Biochemist: The target is a chalcone isomerase family protein from Pseudoalteromonas xiamenensis, and the binder is an antibody Fv, numbered sequentially along each chain.

Target: MHRFISLFIFFSICVVHSAKAHSTGYESFKPVAGETTYRYLFWDVYSAQLFTPTGQYNPEDPLALLLTYKMTLKGKDIAERSIKEMRLQGLKDKSKQVAWGNTLKTIFPDVGDGDVLLGQKNADGSTSFYYNNNQIGFIDDADFTSWFFNIWLGQKTSEPALRAELLGLEGNKK

Starting binder: VH: EVQLVESGGGLVQPGGSLRLSCAASGLTDSFYAERWVRQAPGKGLEWVSLIDSDGKIYYADSVKGRFIISRHNSKNILYLQMNSLRAEDTAVYFCARTTFSTDEDVWGQGTAVTVSA VL: DIQLTQSPSFLSASVGDRVTITCRASQGIDKYLAWYQQKPGRAPKLLIYAASNLQSGVPSRFSGSGSGTVFTLTISSLQPEDFATYYCQQDYSVPLTFGQGTKLEIK

What is the site like?

Structural biologist: The target offers a hydrophobic stretch from Y40 to W43, a loop carrying M71 and L73, and a charged helical face with D77, E80, R81 and K84. All the structures and outcomes we discuss are computed predictions of the interface, not measurements.

Biochemist: The first mutant combines heavy-chain L50I, Y58F and T102R with light-chain Y49D. Originally, the first two positions rest on target F42, the threonine backbone hydrogen-bonds to K84, and the light-chain tyrosine grazes K84 and L88. Is binding better or worse?

Structural biologist: Worse, by prediction. The pose shifts, and of the new residues only the isoleucine keeps a steady contact, with target F42. No single replacement can be blamed.

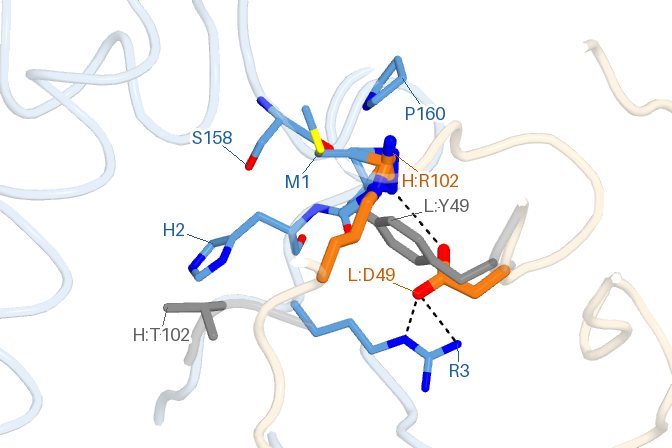
Heavy-chain T102R and light-chain Y49D, old side chains gray and new orange, with target M1, H2, R3, S158 and P160 in blue and the old binder overlaid on the new pose. These views use one predicted model apiece and draw its polar contacts as dashes; only those that persist from model to model count as bonds in the text.

Biochemist: Next come heavy-chain D54T, F100N and D103G with light-chain Y32N. Heavy-chain D54 skims target M71 and T72, the phenylalanine packs against Y40, L73 and R81, and heavy-chain D103 salt-bridges R81 and K84. The tyrosine meets target R39 and L41. Is binding lost?

Structural biologist: Yes, predicted binding declines sharply, and no reliable pose emerges. Removing aromatic packing and salt bridges together probably leaves too little to anchor the antibody.

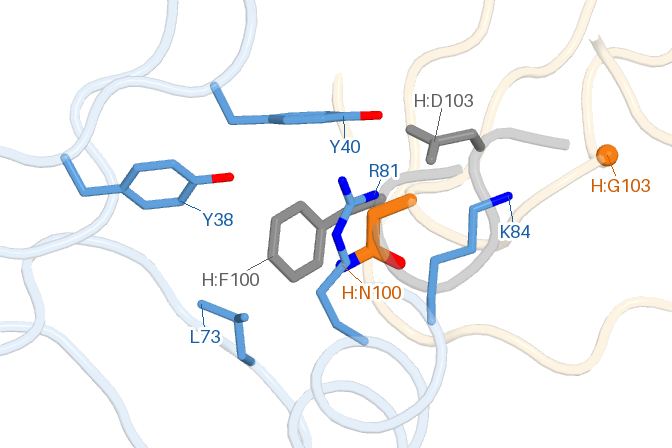
Heavy-chain F100N and D103G, overlaid on the earlier pose, with target Y40, L73, R81 and K84.

Biochemist: Consider heavy-chain F31S, Y32F, D52L and T98R. The old phenylalanine lies against target W43, V45, M71 and L73, the tyrosine brushes W43, the aspartate hydrogen-bonds to it, and the threonine has no steady partner. Where does this mutant land relative to the parent sequence?

Structural biologist: Above it in the predictions, so all four replacements carry forward. The serine hydrogen-bonds to target D77, while the leucine and arginine lean on F42. Extra cover for that ring may help, though no replacement is isolated.

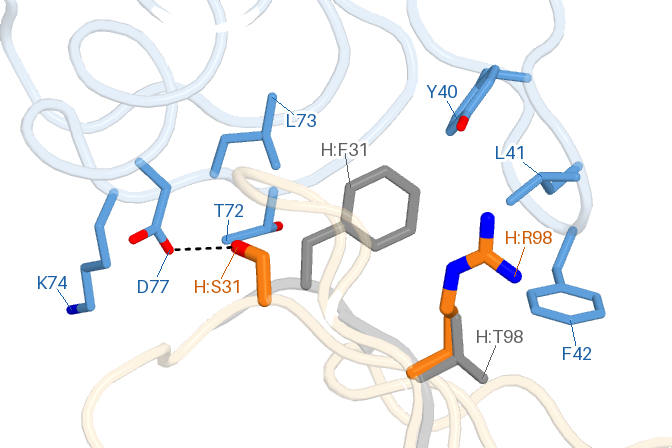
Heavy-chain F31S and T98R with target Y40, F42, L73 and D77.

Biochemist: Would heavy-chain F32N, F100H and S101E improve the binder? The first phenylalanine grazes target W43, the second contacts Y40, W43, V45, L73 and R81, and the serine touches D77 and hydrogen-bonds to E80.

Structural biologist: Probably not; it looks far worse. The histidine keeps much of the packing but loses target R81, and the glutamate sits near D77, where like charges probably repel.

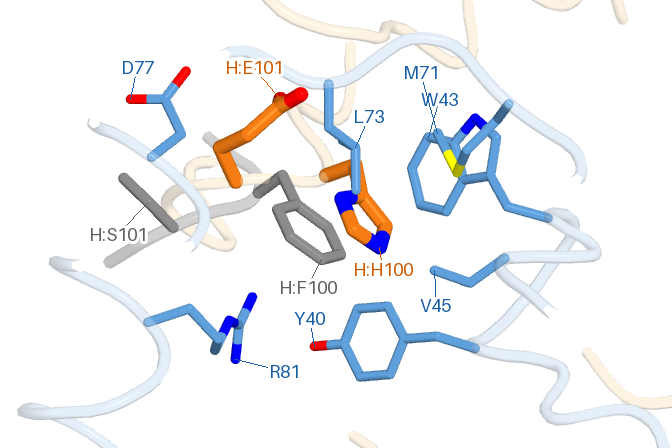
Heavy-chain F100H and S101E with target Y40, W43, D77 and R81.

Biochemist: Now heavy-chain S30Q, A33I and L50I. The serine hydrogen-bonds to target D77, the alanine touches F42 and W43, and the leucine touches F42. Tell me whether binding comes out better or worse.

Structural biologist: Better, as modelled, and this becomes the parent sequence. The glutamine lies along target K74 and bonds to D77 through its backbone. Heavy-chain I33 meets target Y40 and W43, while the other isoleucine keeps F42. Growing from alanine may fill space beside the rings, but the credit belongs to the group.

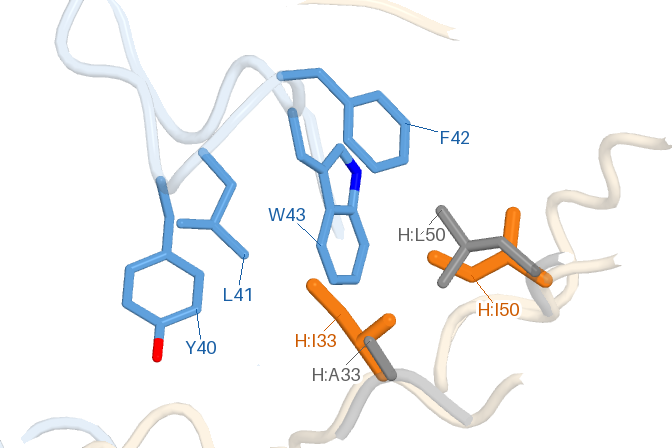
Heavy-chain A33I and L50I with target Y40, L41, F42 and W43.

Biochemist: Is binding lost with heavy-chain S101Y alone? The serine nestles against target D77 and E80, hydrogen-bonding to the latter.

Structural biologist: Yes, computed binding declines steeply. Tyrosine touches both acids but loses the hydrogen bond, and heavy-chain Q30 and S31 lose their backbone bonds to target D77. The ring seems too bulky here.

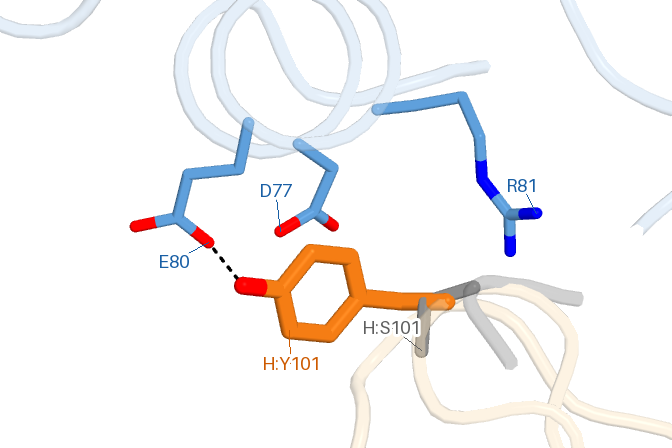
Heavy-chain S101Y with target D77, E80 and R81, the old binder overlaid on the new pose.

Biochemist: Take heavy-chain D29G, S31L and L52Y. The aspartate sits near target D77, the serine hydrogen-bonds to D77 and the K74 backbone, and the old leucine rests on W43. Where does this mutant land?

Structural biologist: Far below the parent sequence, by prediction. The glycine only grazes target D77, the new leucine reaches W43, M71 and L73, and the tyrosine covers F42 and W43. Lost hydrogen bonds or a floppier loop might outweigh that packing, but the contacts don't settle it.

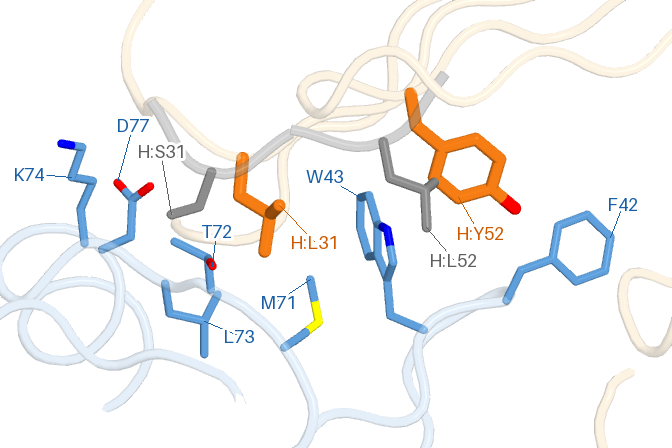
Heavy-chain S31L and L52Y with target F42, W43, M71, L73 and D77.

Biochemist: Would heavy-chain K56N and F100N with light-chain Y92V make the binder better? The lysine skims target W43 and K70, the phenylalanine sits against Y40, L73 and R81, and the tyrosine holds R39.

Structural biologist: Probably not; it looks much worse. The antibody shifts, heavy-chain N100 bonds to target R39 instead, and the other new residues make only glancing contact. A small polar amide likely cannot replace the ring as an anchor.

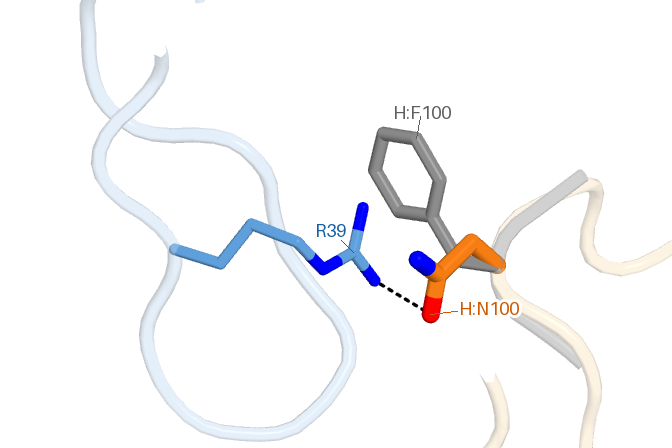
Heavy-chain F100N with target R39, the old binder overlaid on the new pose.

Biochemist: Do heavy-chain I33L, Y58D and S101K leave binding better or worse? The isoleucine contacts target Y40 and W43, the tyrosine F42, and the serine D77 and E80.

Structural biologist: Far worse, the predictions say. In a shifted pose, the leucine moves to target L41 and the aspartate finds no steady partner. The lysine salt-bridges target D77 and E80, which apparently cannot offset the disruption elsewhere.

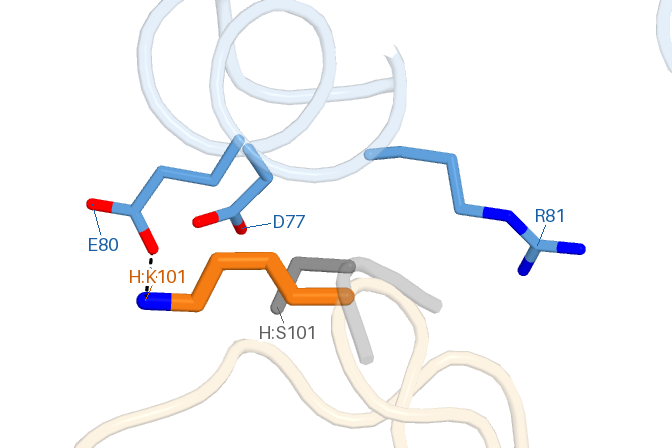
Heavy-chain S101K with target D77, E80 and R81.

Biochemist: Heavy-chain S31F brings back the starting residue, replacing a serine that hydrogen-bonds to target D77 and the K74 backbone. Is binding lost?

Structural biologist: No, predicted binding is gained, and the replacement joins the parent sequence. The ring settles on target M71 and L73, while the backbone bond to D77 survives. That hydrophobic patch seems to prefer phenylalanine, suggesting the earlier mutant containing F31S advanced through its other replacements.

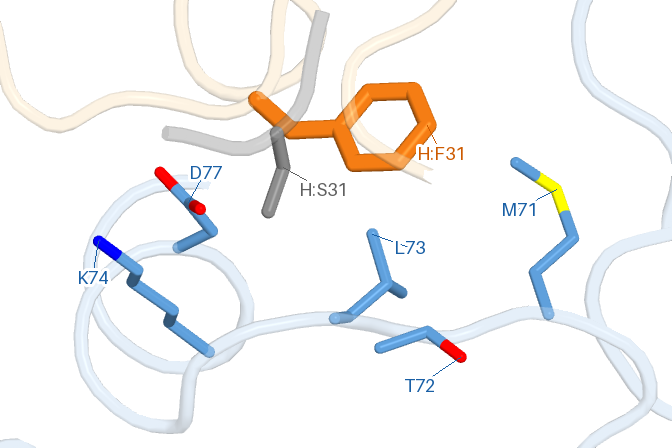
Heavy-chain S31F with target M71, L73, K74 and D77.

Biochemist: Where does heavy-chain F100L land on its own? The phenylalanine presses on target Y40, L73 and R81, with a backbone bond to R81.

Structural biologist: Below the parent sequence, as computed. Leucine keeps target Y40 and the backbone bond but no longer packs against L73 or R81. It probably lacks the ring's reach.

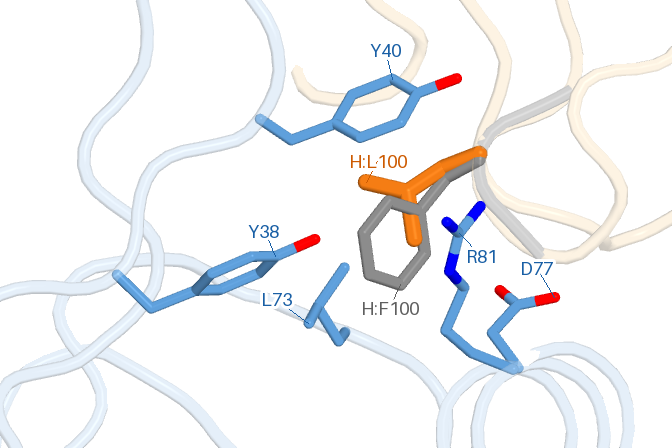
Heavy-chain F100L with target Y40, L73 and R81.

Biochemist: Would heavy-chain F31N, L52I, D54Y and F100M help? In order, the old residues touch target M71 and L73; W43; M71 and T72, faintly; and Y40, L73 and R81.

Structural biologist: Probably not; it looks worse. The asparagine hydrogen-bonds to the target backbone at T72 and K74, the isoleucine adds M71, and the tyrosine engages T72 and K74. The methionine lies against target Y40 and M71. Losing both phenylalanines may cost more than these contacts return.

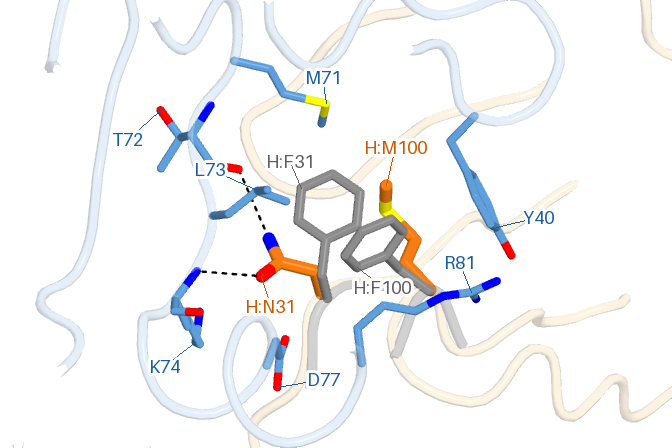
Heavy-chain F100M and F31N with target Y40, M71, L73, K74 and R81.

Biochemist: Next are heavy-chain D29F, Q30S, I57T and S101Y. The aspartate salt-bridges target K74, the glutamine and old serine hydrogen-bond to E80, and the isoleucine has no stable contact. Better or worse?

Structural biologist: Much worse, as modelled. The phenylalanine brushes target K76, the new serine bonds to D77, the threonine stays unengaged, and the tyrosine leans on D77 and R81. Losing the salt bridge and both bonds to target E80 probably hurts.

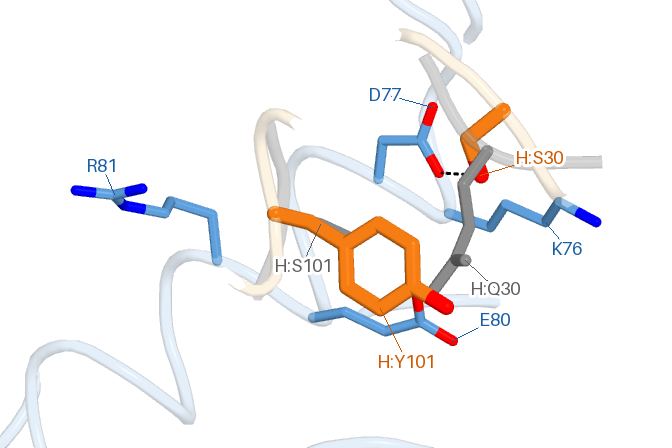
Heavy-chain S101Y and Q30S with target K76, D77, E80 and R81.

Biochemist: Is binding lost with heavy-chain F31L and D54Y plus light-chain S93Y? The phenylalanine covers target M71 and L73, the aspartate skims M71 and T72, and the serine grazes F42.

Structural biologist: Yes, it is expected to decline. The leucine keeps target L73 but loses M71, the heavy-chain tyrosine rests on T72, and the light-chain tyrosine hardly reaches F42. Thinner cover of the hydrophobic patch is a plausible cause.

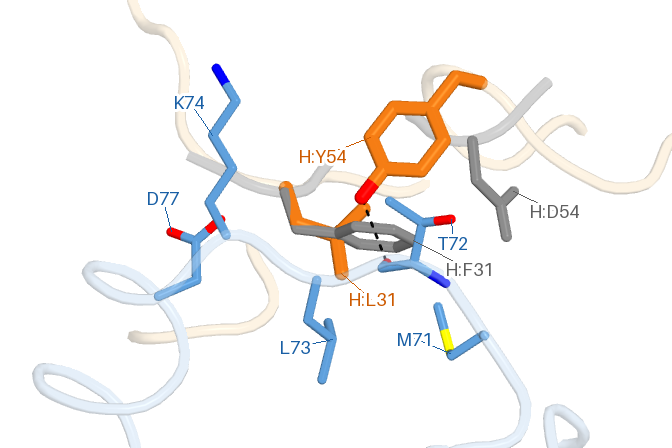
Heavy-chain F31L and D54Y with target M71, T72 and L73.

Biochemist: Now heavy-chain Y58N with light-chain D91E and Y92A. The heavy-chain tyrosine contacts target F42 and W43, the aspartate L41 and the F42 backbone, and the light-chain tyrosine R39. Where does this one fall?

Structural biologist: Below the parent sequence, by prediction. The glutamate preserves the aspartate's contacts, but the asparagine only brushes the target's rings and the alanine keeps just a backbone bond to R39. The missing tyrosine packing probably matters.

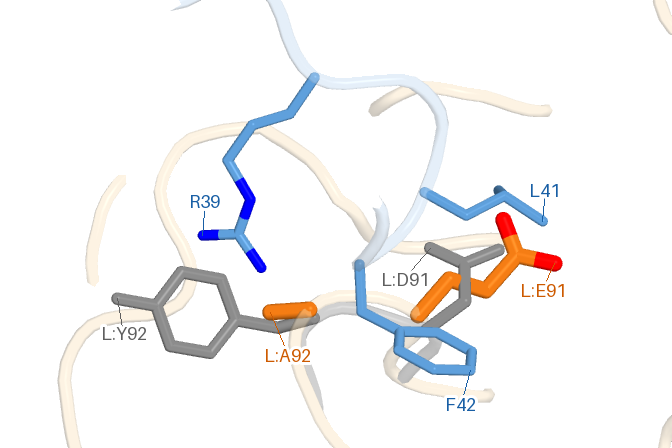
Light-chain D91E and Y92A with target R39, L41 and F42.

Biochemist: Would heavy-chain D54L, R98E, S101W and T102I improve things? The aspartate skims target M71 and T72, while the arginine, serine and threonine backbone hydrogen-bond to Y40, E80 and K84, respectively.

Structural biologist: Probably not; it looks far worse, with no trustworthy pose to read contacts from. Crowding by tryptophan would fit the other results at that position, but that is an inference.

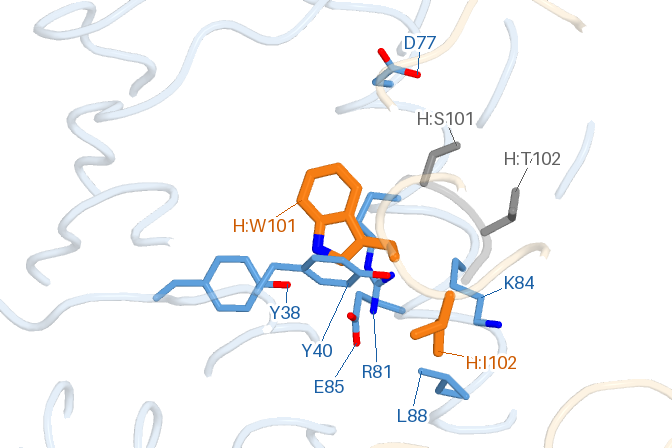
Heavy-chain S101W and T102I, overlaid on the earlier pose, with target Y40, D77, R81 and K84.

Biochemist: Tell me whether heavy-chain S101K alone leaves binding better or worse. The serine again sits against target D77 and hydrogen-bonds to E80.

Structural biologist: Far worse, as computed. Lysine salt-bridges target E80, but heavy-chain Q30 loses its bond to that acid, and heavy-chain D29 loses its bridge to target K74. Small size seems to matter more here than complementary charge.

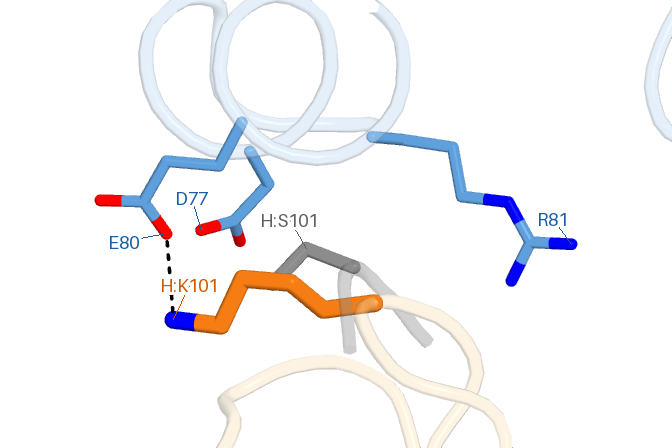
Heavy-chain S101K with target D77, E80 and R81.

Biochemist: Which design is best overall?

Structural biologist: The one carrying heavy-chain S30Q, Y32F, A33I, L50I, D52L and T98R, with F31 restored. It is predicted to bind far better than the start, with a confidently modelled interface.

Final binder: VH: EVQLVESGGGLVQPGGSLRLSCAASGLTDQFFIERWVRQAPGKGLEWVSIILSDGKIYYADSVKGRFIISRHNSKNILYLQMNSLRAEDTAVYFCARRTFSTDEDVWGQGTAVTVSA VL: DIQLTQSPSFLSASVGDRVTITCRASQGIDKYLAWYQQKPGRAPKLLIYAASNLQSGVPSRFSGSGSGTVFTLTISSLQPEDFATYYCQQDYSVPLTFGQGTKLEIK

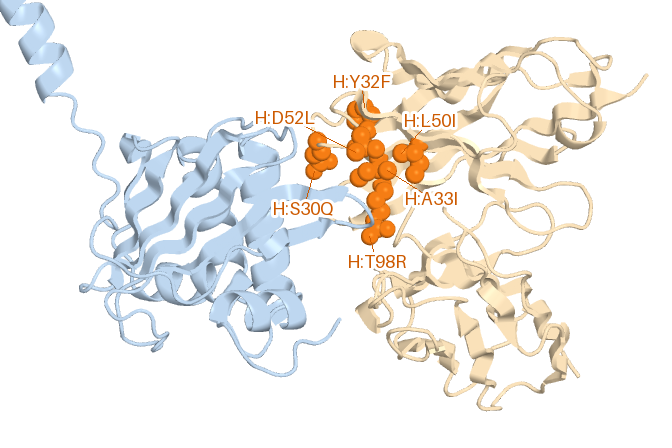
The whole final complex, target pale blue and binder pale orange, with side chains that differ from the start as orange spheres.

Biochemist: So what does this target want from a binder?

Structural biologist: The predictions favor phenylalanine at heavy-chain 31, over target M71 and L73, and at heavy-chain 100, against target Y40, L73 and R81. At heavy-chain 101 they favor a small serine bonding to target E80. Single replacements support all three choices.

With less certainty, they favor hydrophobic side chains at heavy-chain 33, 50, 52 and 58 around target F42 and W43, heavy-chain D103 paired with target R81 and K84, and light-chain Y32 and Y92 against target R39. They argue against trading the anchoring rings for aliphatic or polar residues, and against larger side chains at heavy-chain 101, even one that offers a salt bridge.